Mutating a minibinder against a Spirosoma lipocalin-like protein

The target was a lipocalin-like protein from Spirosoma, possibly a single domain of it.

Target sequence: MKRNSLLLLTLIGVSCQTAQTPVATGDRLIGSWHYVERGYSPGAGYIIEPIPKTPVQQVDFLPDGTLRLVNTEDQLFATARTYRIDSTQRGKQLSLFNGEKAIVGLPMTMRIRNDTLRLSPRCIEGCHFAFVRLRQ

Starting binder sequence: DRLFEEFRRVHQEYRRDIREASPIRGLHVIATTKDGRRALLAEIRRDGKVVEQAFLRTPEEYRAFLEENIVRPLREAQ

Here is the predicted structure of the unmutated complex.
Amino acid sequence: MKRNSLLLLTLIGVSCQTAQTPVATGDRLIGSWHYVERGYSPGAGYIIEPIPKTPVQQVDFLPDGTLRLVNTEDQLFATARTYRIDSTQRGKQLSLFNGEKAIVGLPMTMRIRNDTLRLSPRCIEGCHFAFVRLRQ
Amino acid sequence: DRLFEEFRRVHQEYRRDIREASPIRGLHVIATTKDGRRALLAEIRRDGKVVEQAFLRTPEEYRAFLEENIVRPLREAQ
């Protein structure tokens, strides 16, 4: 009598497409920024200080990860040469670097709203730096 | 991060003195790195100018900084 052999064909048709990392085409950080304000708590209250308009203190974020400073004297930024943006569940973080093996500062919370950039370093009592986009 | 929690604990121990000194010796402290290691950048500001600055690697260094730059000046002003 006839034998029936059932061959089970396993379909391996799962198309594992590599998740494409979005190109940072919507990265609004790229460009030139005028440093206009800082805030911090000296131990009581919160002080907001305008930055002197002369000379113009400027920070440039280039697409290749280069950071350029013009007349900027703040200790946090003075030696920074490159940057990196990381997206986290709590928002975007900005890290600043001096060379590949040296890290200048810890990640800062960053927020861009319209033409205003706000950076919030990890200050014990809170602080911020604010910039306005330079259009050219 | 346990190191920055320890820094915060030291900060809270001195909070009254930090507040009392703040009109003439404003303390500004930022968690950061120095030479690839975690550190606290501490600044004392007077009239918008930095008059003392240090990168502190341990809570003990931070305590010493606060004793020297906050507590001692308060006591000497009495």

All structures and binding effects here were computed by a structure prediction model, so they are presumably reasonable guesses rather than measurements.

The first candidate carried H28->N, in the binder's first strand, and was predicted to bind more weakly than the starting design. Histidine had rested against target Y40, whereas asparagine lay against target I124 and formed a backbone hydrogen bond with it. The whole binder shifted, and its S22 left target P42 and G43, so the cost may have reflected the altered pose. The starting design remained the template, the best design so far, on which each candidate was built.

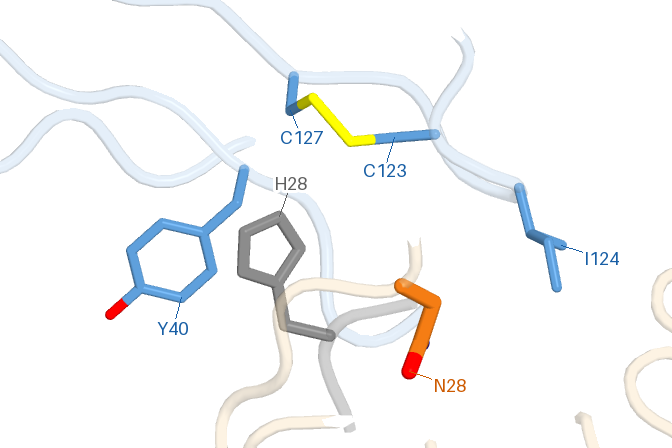
H28->N near target Y40, C123, I124 and C127, with the old side chain gray, the new one orange and target residues blue. Only one of the repeated predictions is pictured each time, with dashes for its possible hydrogen bonds; some don't hold up in repeat predictions, and the text doesn't count them.

T33->P, further along that strand, was predicted to diminish binding. Threonine had hydrogen-bonded to the backbone of target I103 and G105, while proline kept only the contact with target L106. Proline has neither a hydroxyl nor a backbone NH to donate, which probably explained the loss. The template stayed unchanged.

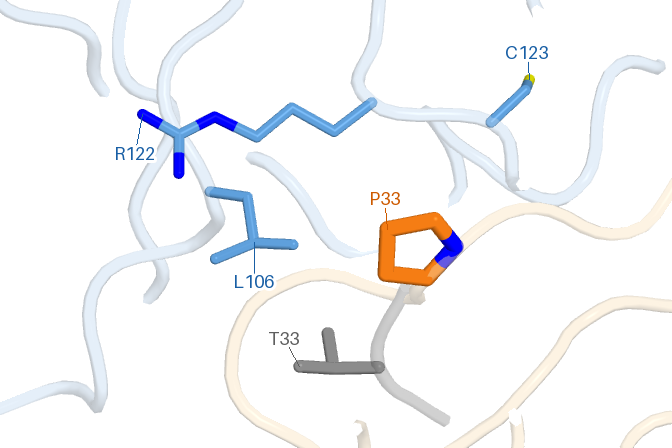
T33->P near target L106, R122 and C123, with the old binder laid onto the new pose.

R37->E, in the second strand, was predicted to be beneficial, and this candidate became the template. Neither side chain touched the target steadily, so contacts did not explain the gain. Reversing a charge might have acted through longer-range electrostatics or the binder's own fold.

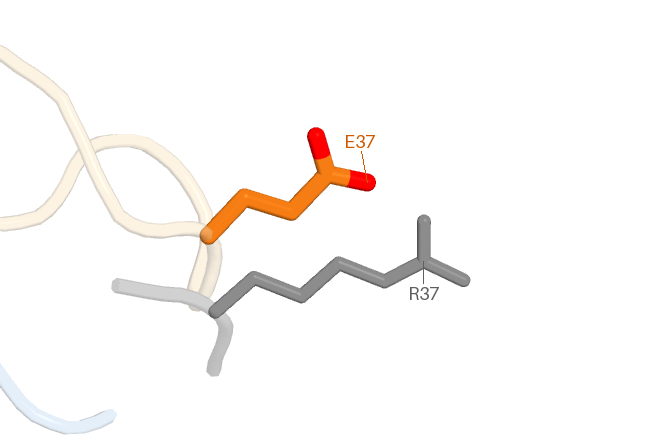
R37->E, with no target residue close enough to be drawn.

F55->E, in the third strand, was predicted to bind much more weakly and was dropped. The phenylalanine ring had lain against target Q75, but glutamate found no steady partner, and binder L40 also lost target I124. A charged group was apparently a poor substitute for a broad nonpolar surface.

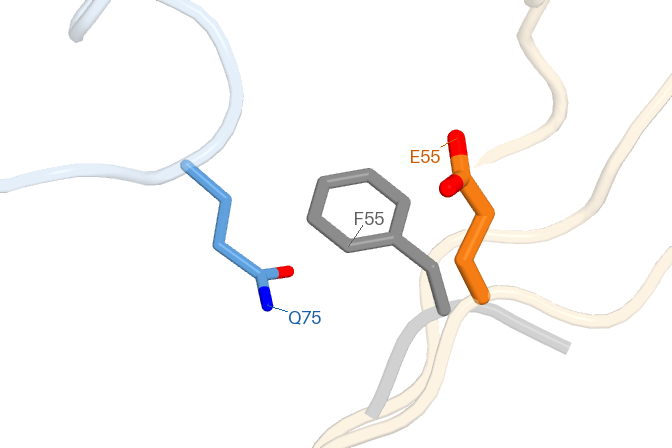
F55->E beside target Q75.

H28->T was predicted to be strongly deleterious, leaving the template as it was. In this template, histidine both touched target Y40 and hydrogen-bonded to target R38. Threonine kept only the former contact, perhaps because its hydroxyl sat too close to the backbone to reach the arginine. The salt bridge from binder R45 to target E49 disappeared too.

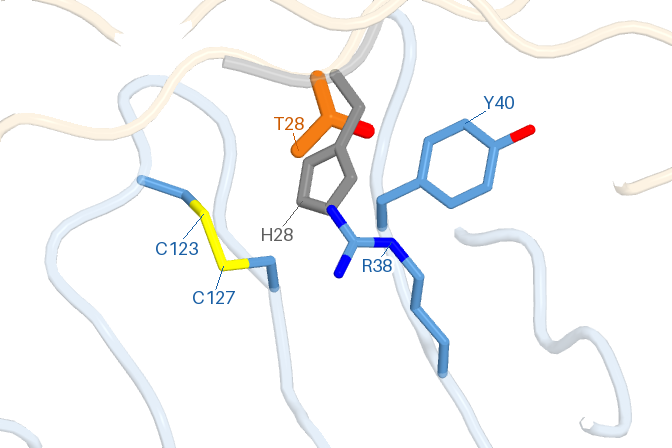
H28->T near target R38, Y40, C123 and C127.

The next candidate combined H28->F with E43->W, in the second strand, and was predicted to bind far more weakly. Phenylalanine left target R38 and Y40 for I124 as the pose shifted, and tryptophan made nothing to replace glutamate's salt bridge with target R38. That arginine thus lost its polar partners, a plausible cause, although neither mutation could be blamed alone. Both were discarded.

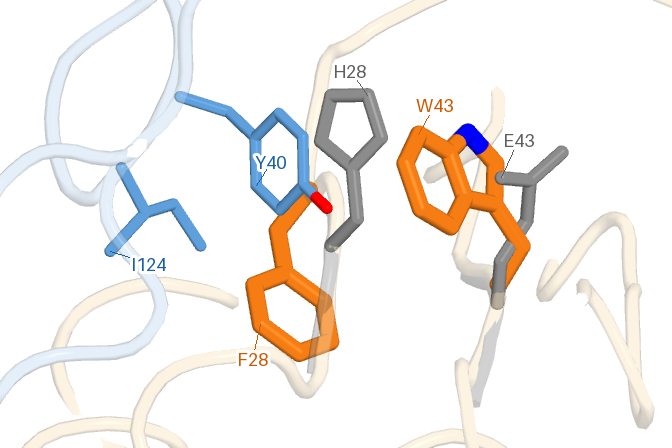
H28->F and E43->W, with target Y40 and I124 drawn and the old binder laid onto the new pose.

R45->V, also in the second strand, was predicted to diminish binding sharply and was not kept. The long arginine had lain along target R38 and Y40 and formed a salt bridge with target E49. Valine reached only Y40. The lost packing and charge pairing seemed to outweigh any relief from separating two positive charges.

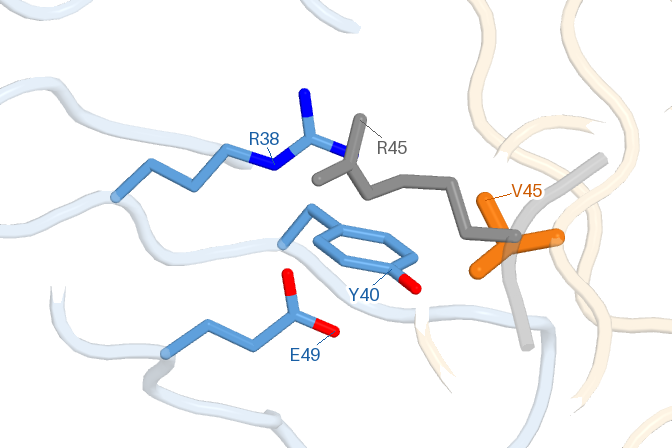
R45->V near target R38, Y40 and E49.

T32->M, in the first strand, was predicted to be neutral, so the template stood. Threonine had only grazed the target, while the longer methionine settled against target L76 and G105. However, binder I30 lost target L76 and binder T33 lost its hydrogen bond to target I103, so the changes may have cancelled out.

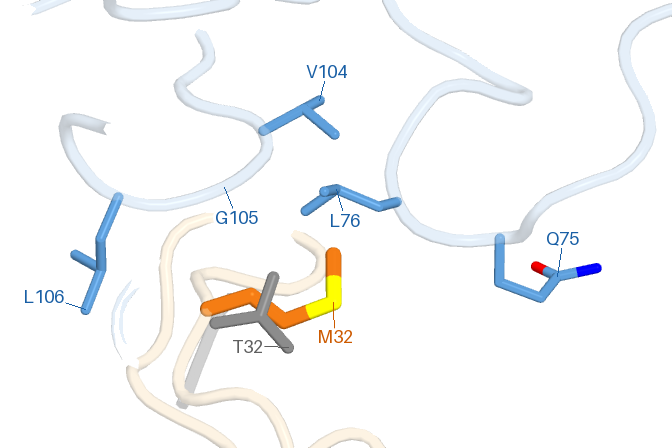
T32->M near target Q75, L76, V104, G105 and L106.

R19->I, in the first helix, together with L40->M, in the second strand, was predicted to boost binding, and both entered the template. Isoleucine only brushed target G43 and A44, where arginine had rested on A44. Methionine kept leucine's contact with target I124, while binder F4 moved from target L106 onto R122, C123 and I124. Flexible methionine may have allowed a better fit around I124, but the credit belonged to the pair.

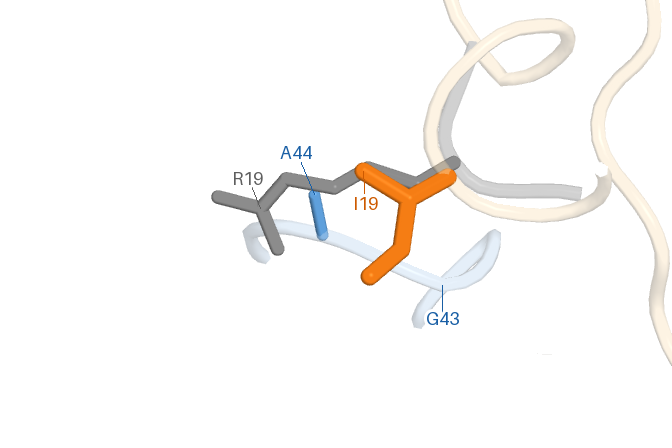
R19->I beside target G43 and A44.

L27->A with A31->P, both in the first strand, was predicted to be strongly deleterious, and neither was retained. Position 27 met the target only lightly before and after. Binder A31, however, had formed a backbone hydrogen bond with target R122 and touched L106, and proline lost both interactions. Its missing backbone NH was a likely cause, though the mutations were not separated.

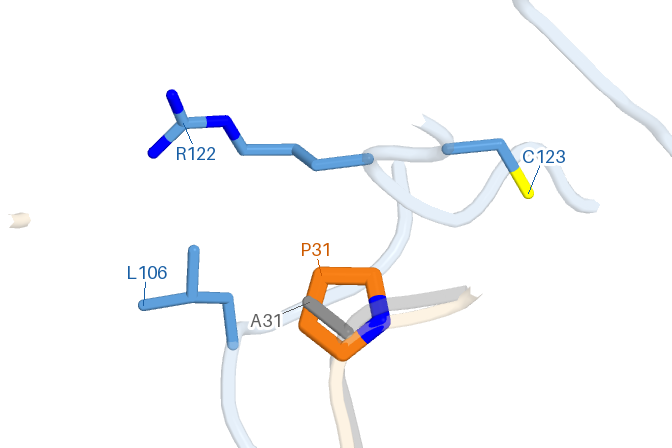
A31->P near target L106, R122 and C123.

I30->E, in the same strand, was predicted to bind more weakly and was set aside. Isoleucine had nestled among target L76, P121 and C123. Glutamate lost L76, and binder H28 came away from target R38 and Y40. This largely nonpolar patch probably offered little to compensate a charge for leaving water.

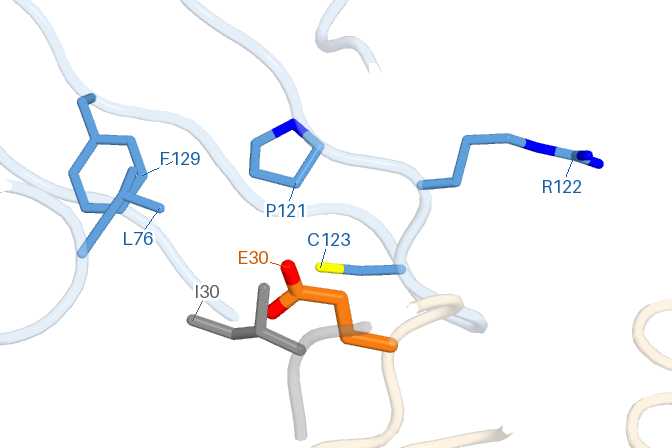
I30->E near target L76, P121, R122, C123 and F129.

R15->M, in the first helix, combined with the reversion M40->L, was predicted to diminish binding greatly, so the template held. Position 15 only skimmed target E125 either way, and leucine still touched target I124. Yet binder F4 retreated from target R122, C123 and I124 to L106, reversing its earlier move. This hinted that methionine at position 40 mattered, although removing a positive charge near E125 could also have hurt.

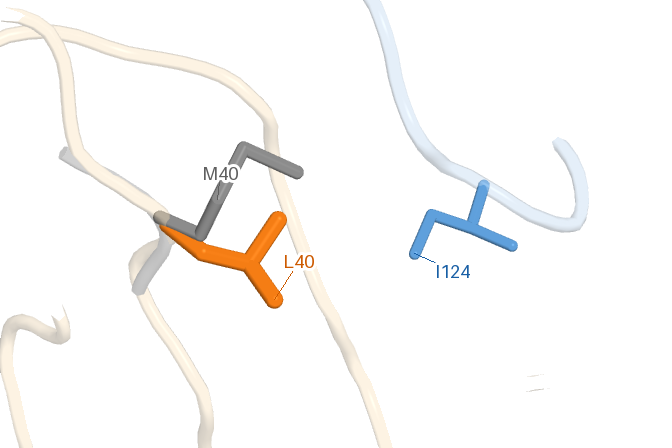
M40->L beside target I124.

L27->F with A31->Q was predicted to be deleterious, and the pair was dropped. Phenylalanine stayed as peripheral as leucine, and glutamine preserved alanine's contacts, including the backbone bond to target R122. Binder H28, though, lost target R38 and C127. The extra bulk may have nudged the strand, but the contacts did not show which mutation was responsible.

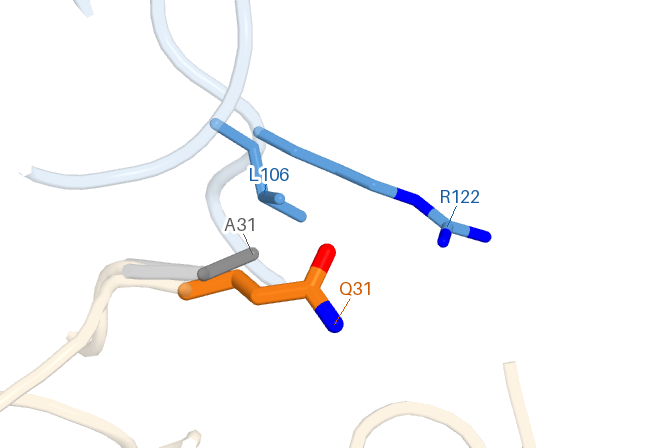
A31->Q near target L106 and R122.

K34->Y, in the first strand, was predicted to leave binding about the same and was not adopted. Neither residue had a steady target partner, consistent with a position outside the interface.

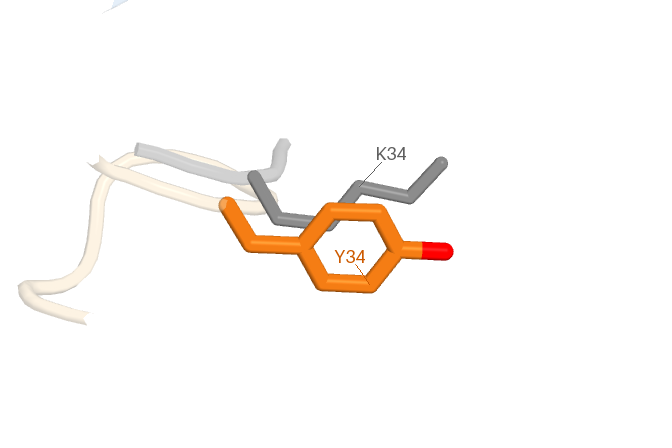
K34->Y, with no target residue close enough to be drawn.

L41->R with R45->E, both in the second strand, was predicted to bind much more weakly, and the template was retained. Position 41 remained at the fringe of target Q75 and L76. Glutamate at position 45 gained a salt bridge with target R38 but gave up target Y40 and E49, while binder E43 lost its own bridge to that arginine. As with valine, losing E49 may have been costly, though L41->R could have contributed.

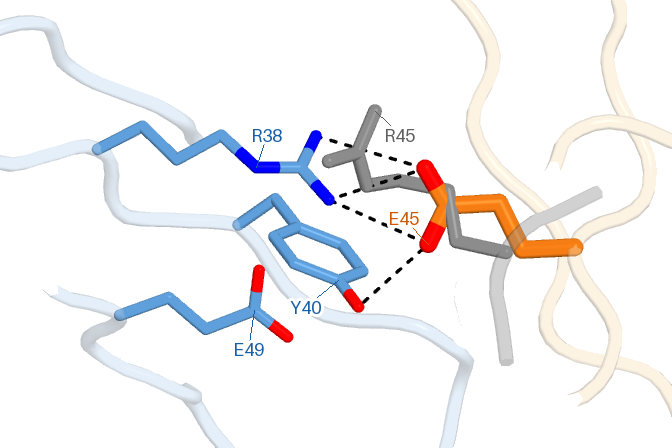
R45->E near target R38, Y40 and E49.

A31->G was predicted to be strongly deleterious and was discarded. Glycine lost target L106 and the backbone bond to target R122, and binder E5 lost its salt bridge with R122. Glycine can donate a backbone hydrogen bond, but its flexibility and lack of a side chain probably made the strand pairing less secure.

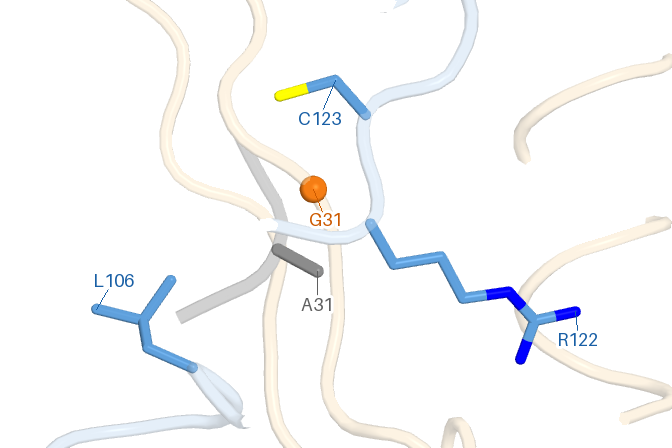
A31->G near target L106, R122 and C123.

G26->L, in the first strand, with R38->W, in the binder's second strand, was predicted to diminish binding, so neither was carried forward. Leucine packed against target Y40, P42 and I47, well beyond glycine's light touch, and tryptophan kept arginine's contact with target L106. Binder E5 again lost target R122. The added packing did not pay off, and the contacts gave no clear reason.

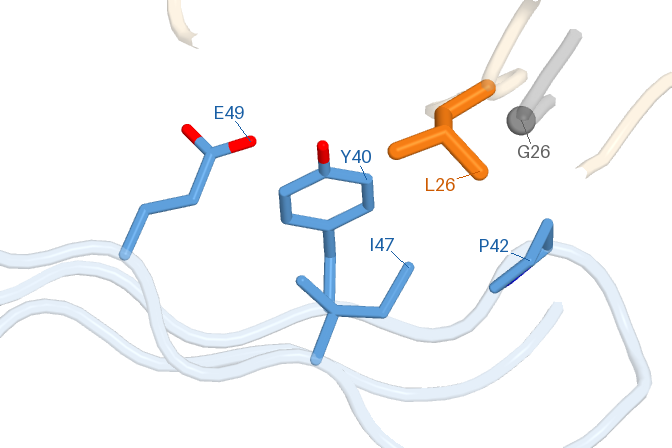
G26->L near target Y40, P42, I47 and E49.

F7->L, in the first helix, was predicted to be neutral, and the template did not change. Both side chains only grazed target I124, suggesting that the aromatic ring added little there.

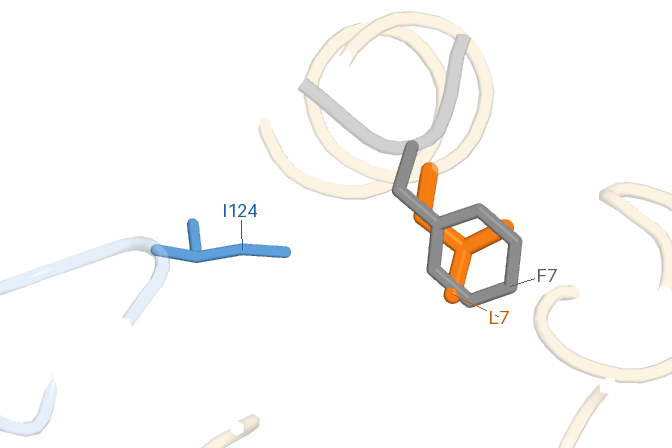
F7->L beside target I124.

H28->N, tried again on the current template, was predicted to bind more tightly and was kept. This time the pose held. Asparagine preserved the hydrogen bond to target R38 and the contact with Y40, while giving up C127. Nearby, binder R15 bonded to the backbone of target G43 and binder I19 settled on target A44, though both changes had also appeared in neutral candidates. The compact amide may have suited R38 in this pose, and the contrast with the first candidate showed how a mutation's effect can depend on its background.

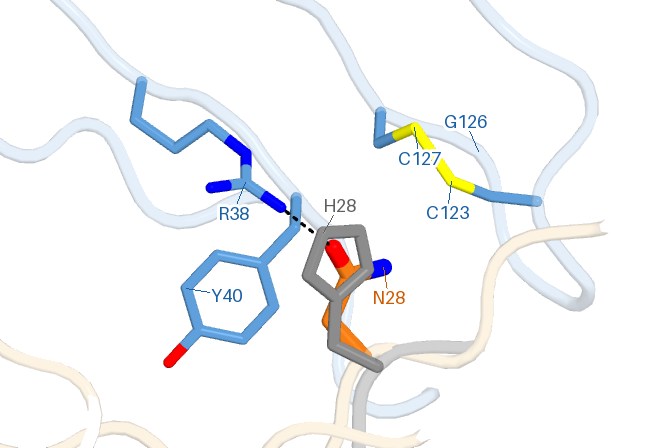
H28->N near target R38, Y40, C123, G126 and C127.

That candidate was the best overall, carrying R19->I, H28->N, R37->E and L40->M. It was predicted to bind far more tightly than the starting design, with a confidently modelled interface.

Final binder sequence: DRLFEEFRRVHQEYRRDIIEASPIRGLNVIATTKDGERAMLAEIRRDGKVVEQAFLRTPEEYRAFLEENIVRPLREAQ

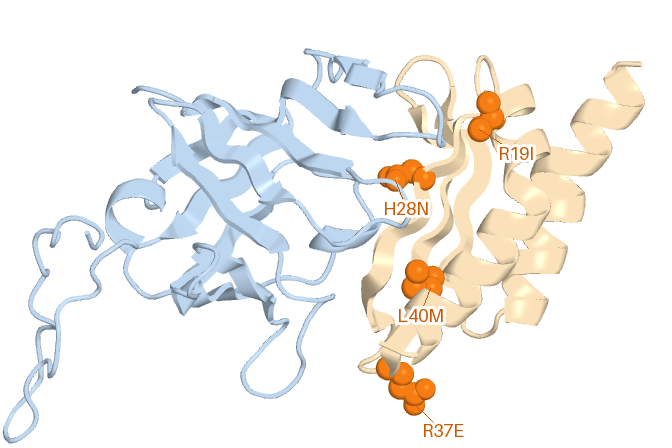
The final complex, with the target pale blue, the binder pale orange and side chains that differ from the start as orange spheres.

For this target, the predictions favored a binder strand paired through V29 and A31 with the backbone of target I124 and R122. Along that strand, they favored alanine at position 31, nonpolar isoleucine at 30, threonine at 33 to bond with the target backbone, and asparagine at 28 when it could reach target R38. Binder F4 and M40 supplied nonpolar packing around target I124, and F55 covered target Q75. Binder E43 and R45 provided opposite charges for target R38 and E49, respectively, and glutamate was preferred to arginine at binder position 37 despite making no steady contact.

The predictions argued against proline or glycine in the pairing stretch, negative charge at binder positions 30 and 55, a short or acidic residue at 45, and changes that left target R38 without its polar partners. Extra bulk at the edges of the interface brought no predicted gain.